# Nanobody variants against a Bacillales PRD domain-containing protein

The target is a PRD domain-containing protein from Bacillales.

Target sequence: MDETLQERLEILEASHQISPEIRAHVTRFVEGFERTHAVVLGEANAGAFVTHFAIACARLQQGKPVEECPESIAELARRYPELREQASRMFDGIAENATEAEVGFLTMYLCLLLGKES

Starting nanobody, numbered sequentially along the chain: QLQLVESGGGLVQPGGSLRLSCEASGSIFSFDAMAWYRQAPGKQRELVAVITYDGVIKYADSVKGRFTISRDNAKNTVYLQMNSLRPEDTAIYYCAATESGITSVSLHWGKGTPVTVSS

Structure prediction before any mutation:
Amino acid sequence: MDETLQERLEILEASHQISPEIRAHVTRFVEGFERTHAVVLGEANAGAFVTHFAIACARLQQGKPVEECPESIAELARRYPELREQASRMFDGIAENATEAEVGFLTMYLCLLLGKES
Amino acid sequence: QLQLVESGGGLVQPGGSLRLSCEASGSIFSFDAMAWYRQAPGKQRELVAVITYDGVIKYADSVKGRFTISRDNAKNTVYLQMNSLRPEDTAIYYCAATESGITSVSLHWGKGTPVTVSS
């Protein structure tokens, strides 16, 4: 994970928008993803993703998940069920009770990171 | 498009003071947090100070007691008062701001303003 992406998470933590535990969770996911796919994630290709993922964890911990998403995102999650299932597990250990909308948005980001059609 | 414009940088002697300003323009939204970062040549960019919309403040240990962050929410402007400046404070100083959207948070950076502390 490049330094610019680490700065993004640092600001979110310092401004109390995410906890240190959420920052660590997102960091572990990014580093695991980089190893699995032999890529380096940075601001340009993953800035929006890591911010969304971190804030979604915070929403779920507060019991305030996004309840709805655009139909295009719901359709994308149905088209890539393996990525949808991966997205649902990204909350394991940090948050529970993810809605289909929250999983759908993460599925969309996984599609973008992996170069799938959207 | 939101733009962050820093000003107030310059050359100053050790022990001197500077006041940096960062004004957000081209946006209709208030910011959740505004921050100052700095980057010295050959070093990683580091957090200097953060101030939230409702006034929660954090400082890096290296500047605590010498630097003061403040904001004017009506002007979407953040300030950094830098006192007792040292050569180690020489860096390009960047303004940063977070802006909440519906499902996520946007992060914005300014272009930076140089500060040189030298005899």

All structures and binding effects described here are computed predictions, not laboratory measurements.

## 1. V56N and V105L

With V56N in CDR2 and V105L in CDR3, predicted binding is greatly reduced relative to the parent, the best design so far. In the parent, V56 rests against target H16, and V105 against target L12 and I55. The variant cannot be placed reliably on the target, so its contacts are unknown. Added polarity at 56 or extra bulk at 105 could be responsible.

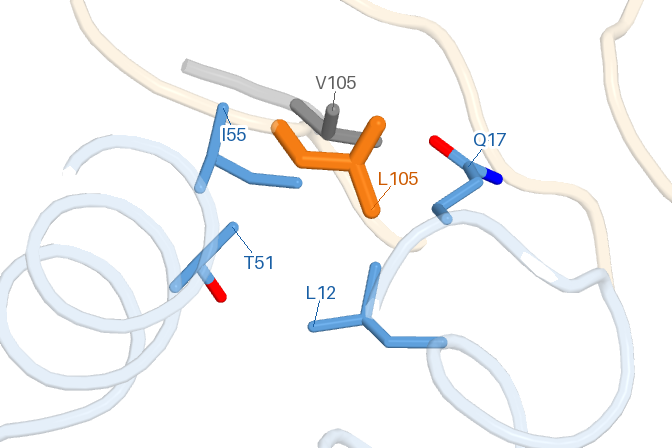
V105L beside target L12, Q17, T51 and I55, with the old side chain gray, the new one orange and target residues blue. Throughout, dashed lines are the polar contacts of just the one model drawn; the discussion ignores those that don't recur across predictions.

## 2. D32S and V56T

Computed binding goes down sharply with D32S in CDR1 and V56T. D32 only grazes target Q17, while V56 lies against target H16. Threonine keeps valine's branched shape but adds a hydroxyl, which may suit that contact less well, though the two swaps cannot be judged separately.

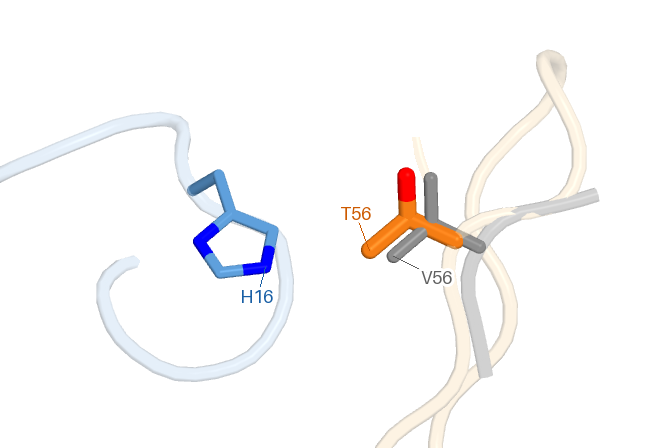
V56T next to target H16.

## 3. A33H and T103D

The pair A33H and T103D is computed to be strongly unfavorable. A33 in CDR1 brushes target S15. T103 in CDR3 packs against target V66 and F105, and its backbone hydrogen-bonds to target R59. Aspartate would bring a charge to a nonpolar patch, and histidine may be too large for position 33.

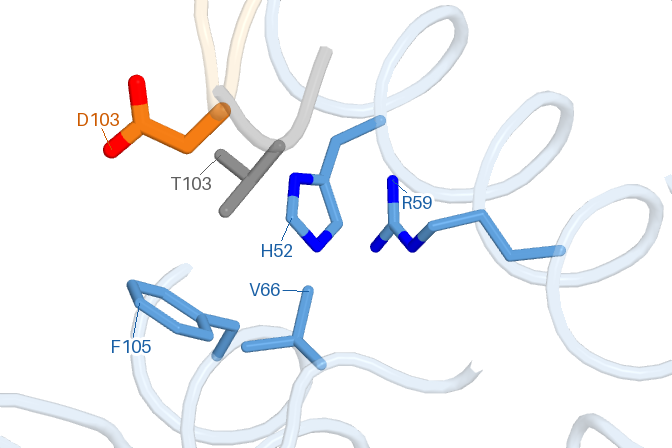
T103D among target H52, R59, V66 and F105.

## 4. V56L and K58V

Two CDR2 swaps, V56L and K58V, greatly reduce predicted binding. The parent's V56 and K58 lean on target H16 and A14, respectively, where a helix gives way to a loop. Valine may be too short to reach target A14 as lysine does, but the reshaping at 56 could also contribute.

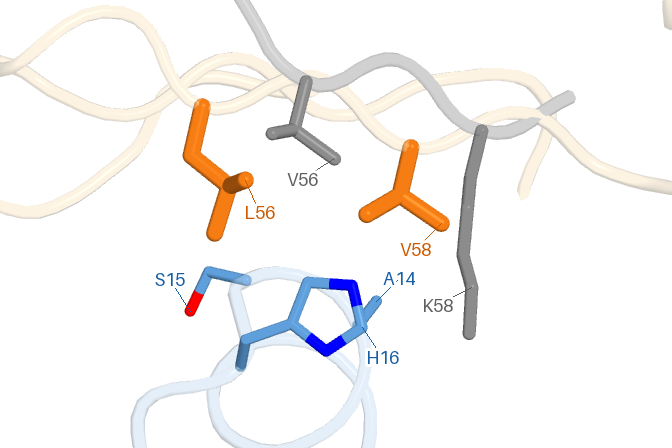
K58V and V56L with target A14, S15 and H16.

## 5. V105T and L107Y

Combining V105T with L107Y sends computed binding far down. These CDR3 positions cover a largely nonpolar helical surface: V105 meets target L12 and I55, and L107 meets target R8 and I11. Each swap adds a hydroxyl, which could be costly to bury without a hydrogen-bond partner.

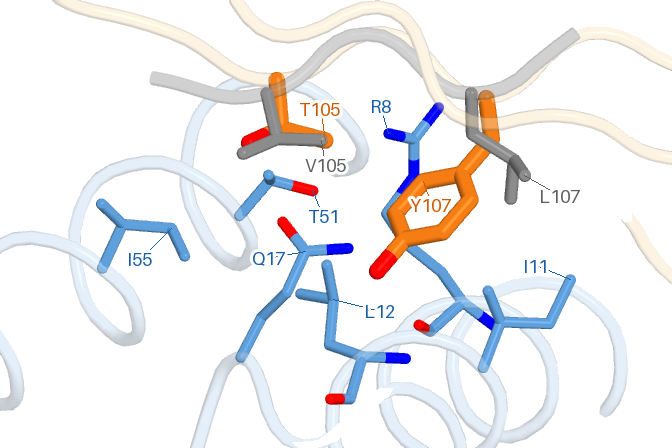
V105T and L107Y laid onto the parent's pose, with target R8, I11, L12 and I55.

## 6. S100A and T103N

Predicted binding is much reduced for the variant carrying S100A and T103N. S100 in CDR3 has only marginal contact with target Q17. Asparagine at 103 lacks threonine's methyl group and may fit less well against target V66 and F105, although either swap could account for the loss.

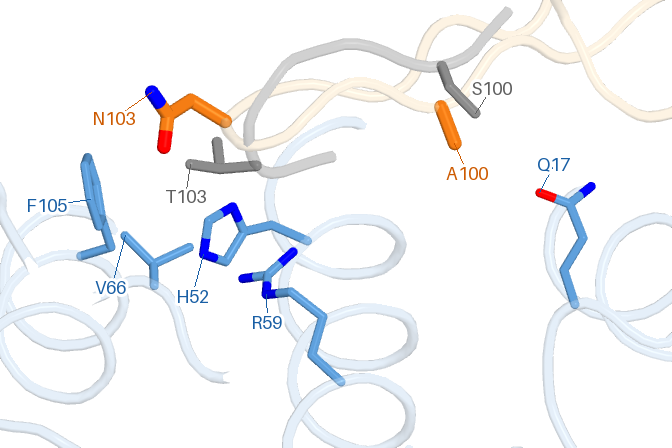
T103N and S100A with target Q17, R59, V66 and F105.

## 7. A33V and T103G

Together, A33V and T103G are computed to be highly unfavorable. Valine adds bulk where A33 just reaches target S15, while glycine removes the side chain that sits on target V66 and F105. With no dependable pose for the variant, crowding and lost packing both remain possible.

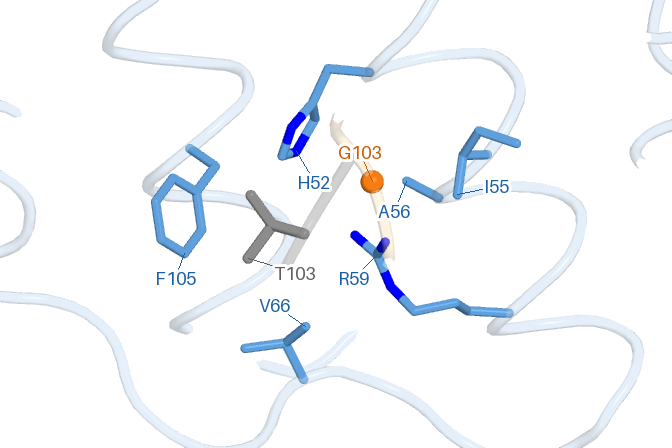
T103G superposed on the parent's pose, near target H52, R59, V66 and F105.

## 8. D32E and A96D

Computed binding drops steeply with D32E and A96D. Both parent residues make only glancing contact, D32 with target Q17 and A96 with target I11. Glutamate lengthens an already acidic side chain, whereas aspartate at the base of CDR3 puts a new charge near a hydrophobic residue, a plausible but unisolated penalty.

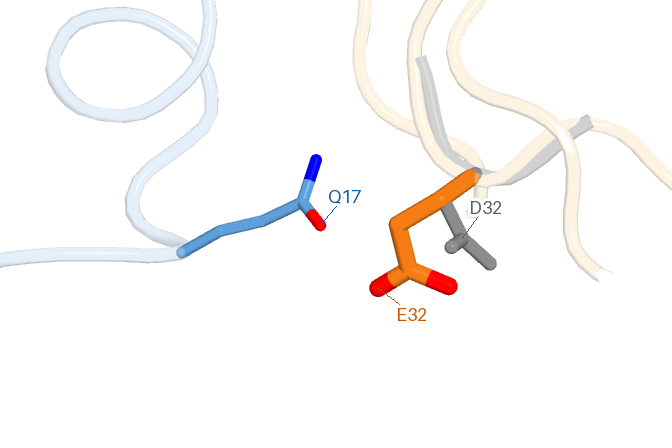
D32E overlaid on the parent's pose, beside target Q17.

## 9. I102R

The single swap I102R greatly reduces predicted binding. I102 lies in CDR3 but has no consistent contact with the target, and the variant yields no trustworthy pose. The contacts do not explain this result.

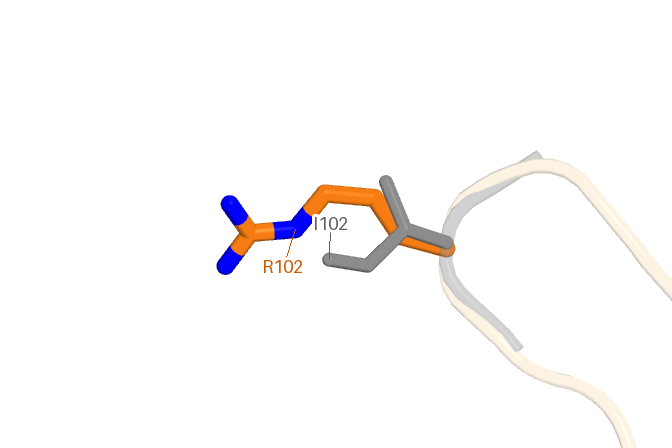
I102R, with no target residue near enough to draw.

## 10. V105Q

V105Q is computed to be very unfavorable. Valine offers a compact hydrocarbon surface to target L12 and I55. Glutamine is longer, more flexible and tipped with a polar amide, so it probably matches these aliphatic neighbors poorly in both shape and chemistry.

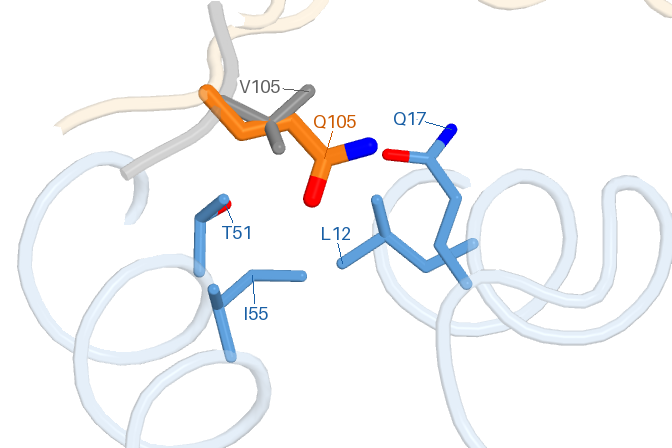
V105Q placed on the parent's pose, with target L12, Q17, T51 and I55.

## 11. S100G

With S100G alone, computed binding goes down markedly. The serine's faint contact with target Q17 hardly accounts for so large an effect. Glycine may loosen CDR3, but that is an inference from general backbone behavior.

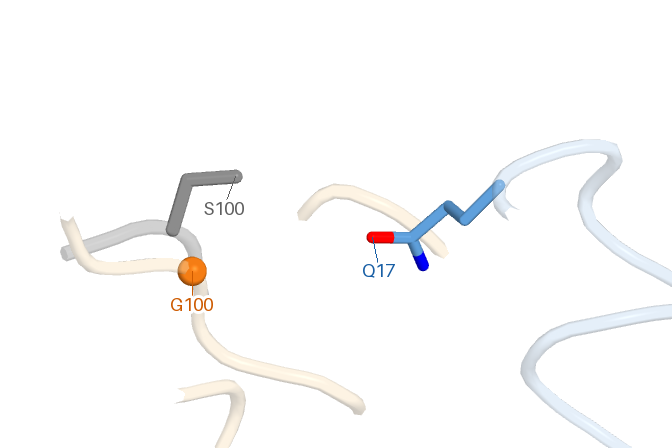
S100G near target Q17.

## 12. S104R

Predicted binding is reduced by S104R. S104 in CDR3 sits against target H52 and hydrogen-bonds to its backbone. Such a close approach suits a small polar residue, and the much longer arginine probably cannot reproduce it.

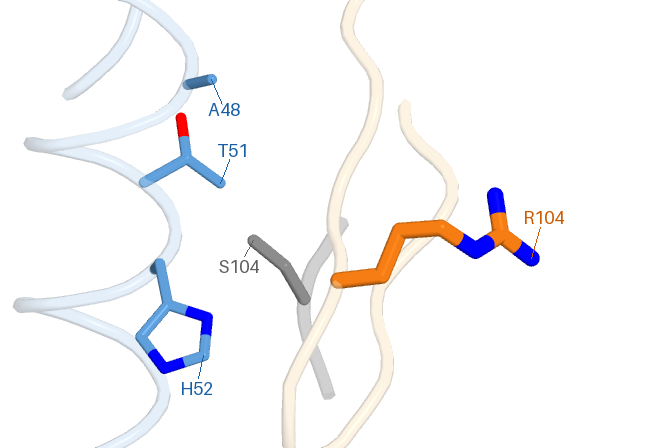
S104R laid onto the parent's pose, with target A48, T51 and H52.

## 13. V50Q and V105I

V50Q with V105I leaves predicted binding greatly reduced. V50 in CDR2 lies against target A14 and S15, small residues that may sit too close to accommodate glutamine. Isoleucine keeps position 105 hydrophobic but adds a carbon beside target L12 and I55. Either enlargement could disturb the fit.

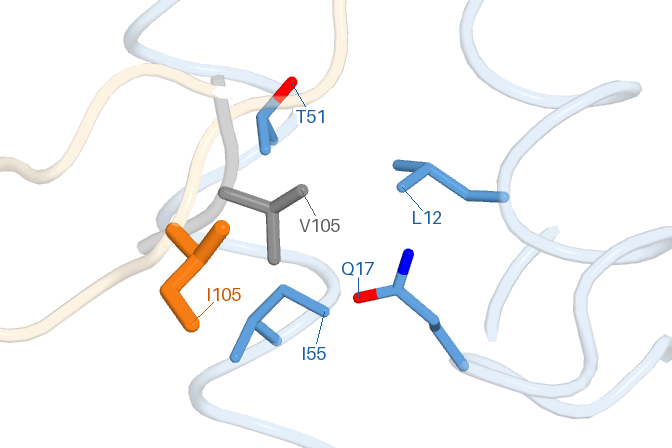
V105I with target L12, Q17, T51 and I55.

## 14. T103G

On its own, T103G is computed to be strongly unfavorable, so the loss in variant 7 does not require A33V. Glycine could in principle keep the backbone hydrogen bond to target R59. The likelier costs are lost packing against target V66 and F105 and a more mobile loop.

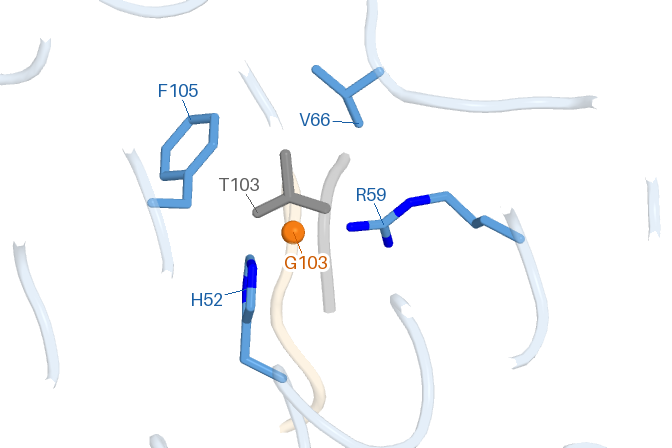
T103G beside target H52, R59, V66 and F105.

## 15. V105S

Computed binding goes down with V105S. Serine is smaller and more polar than valine and presumably covers target L12 and I55 poorly. The loss is milder than with glutamine, perhaps because a small residue avoids crowding. The starting design is still the parent.

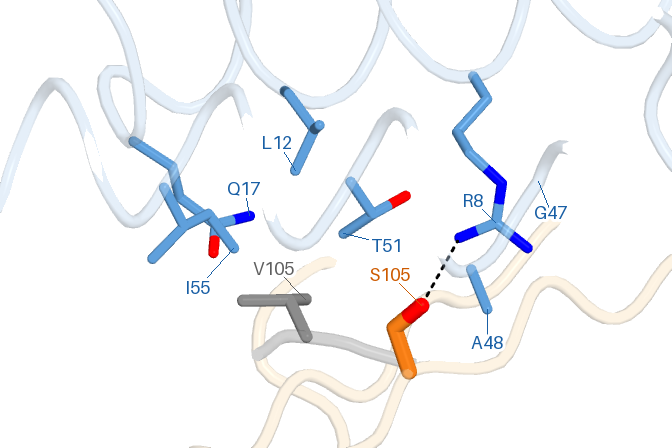
V105S and surrounding target residues, including L12, Q17, T51 and I55.

## 16. L107F

With L107F, predicted binding is improved. Phenylalanine keeps leucine's contacts with target R8 and I11 and also reaches target L12 and T51. Its broad nonpolar ring appears to fill this helical surface more fully, outweighing a lost contact between binder V50 and target S15. It also lacks the hydroxyl of the tyrosine in variant 5, though V105T clouds that comparison. This variant becomes the parent.

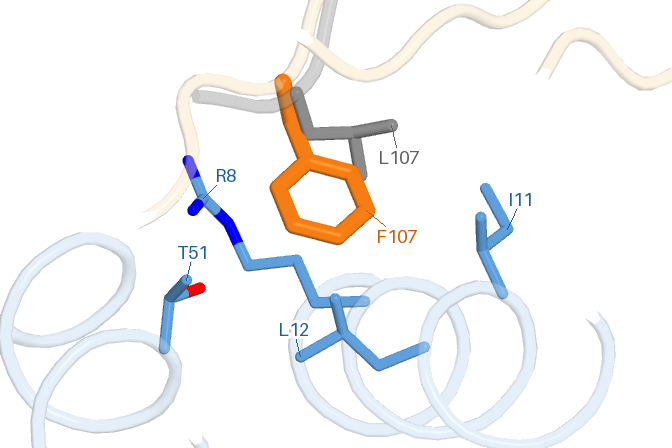
L107F with target R8, I11, L12 and T51.

## 17. F31L and V56R

Adding F31L and V56R is computed to be favorable. Position 31 in CDR1 has no lasting target contact before or after. V56 only skims target H16 in this parent, whereas R56 packs against it, plausibly through its longer reach. That suggests a role for arginine, but neither swap is tested alone. Both are carried forward.

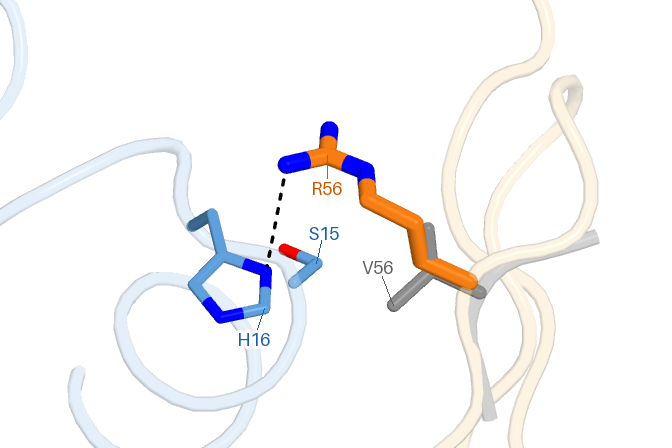
V56R beside target S15 and H16.

## 18. D32S and I102R

Computed binding goes up when D32S and I102R are added, and both are kept. Where D32 merely brushes target Q17, S32 forms a hydrogen bond with it. R102, like I102, makes no persistent target contact. The new bond may help, but the pair is not separated here. These swaps also appear in unfavorable variants 2 and 9, so their effects may depend on the surrounding sequence.

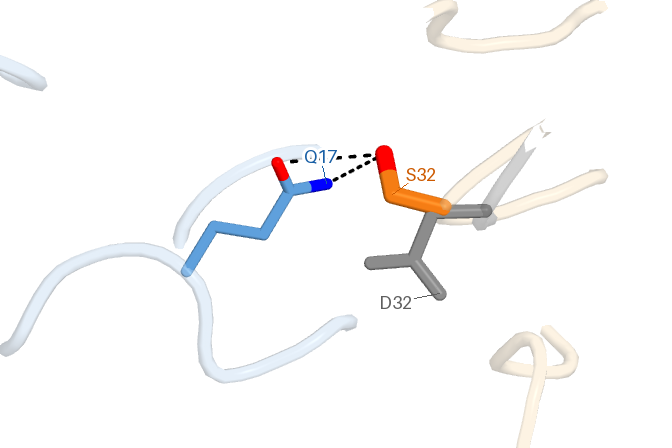
D32S next to target Q17.

## The final design and what the target wants

Variant 18 is the best overall, carrying F31L, D32S, V56R, I102R and L107F. Its predicted binding is greatly improved over the start, and its interface is modelled with confidence.

Final sequence: QLQLVESGGGLVQPGGSLRLSCEASGSIFSLSAMAWYRQAPGKQRELVAVITYDGRIKYADSVKGRFTISRDNAKNTVYLQMNSLRPEDTAIYYCAATESGRTSVSFHWGKGTPVTVSS

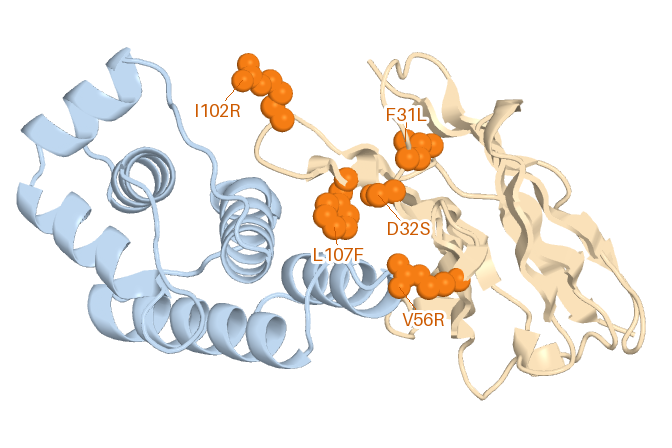
The final complex, with the target pale blue, the binder pale orange and side chains that differ from the start as orange spheres.

The predictions favor a CDR3 that fits closely against the target's helices. It offers a nonpolar aromatic ring at 107 to target R8, I11, L12 and T51, and a compact valine at 105 to target I55. A small hydroxyl side chain at 104 bonds to the backbone of target H52. Threonine at 103 covers target V66 and F105 while its backbone bonds to target R59.

Around this core, binder S32 and T98 supply hydrogen bonds to target Q17, the long R56 reaches target H16, and binder V50, T52 and K58 cover target A14 and S15. The framework contacts are never varied: binder Y37 and Q44 hydrogen-bond to target E10 and E3, respectively, binder R45 forms a salt bridge with target E7, and binder L47 and W109 add packing.

The predictions disfavor polar residues at binder position 105, arginine at 104, and glycine at 100 or 103. Larger aliphatic residues at 105 and bulkier ones at 33 also warrant caution, although that evidence comes only from paired swaps.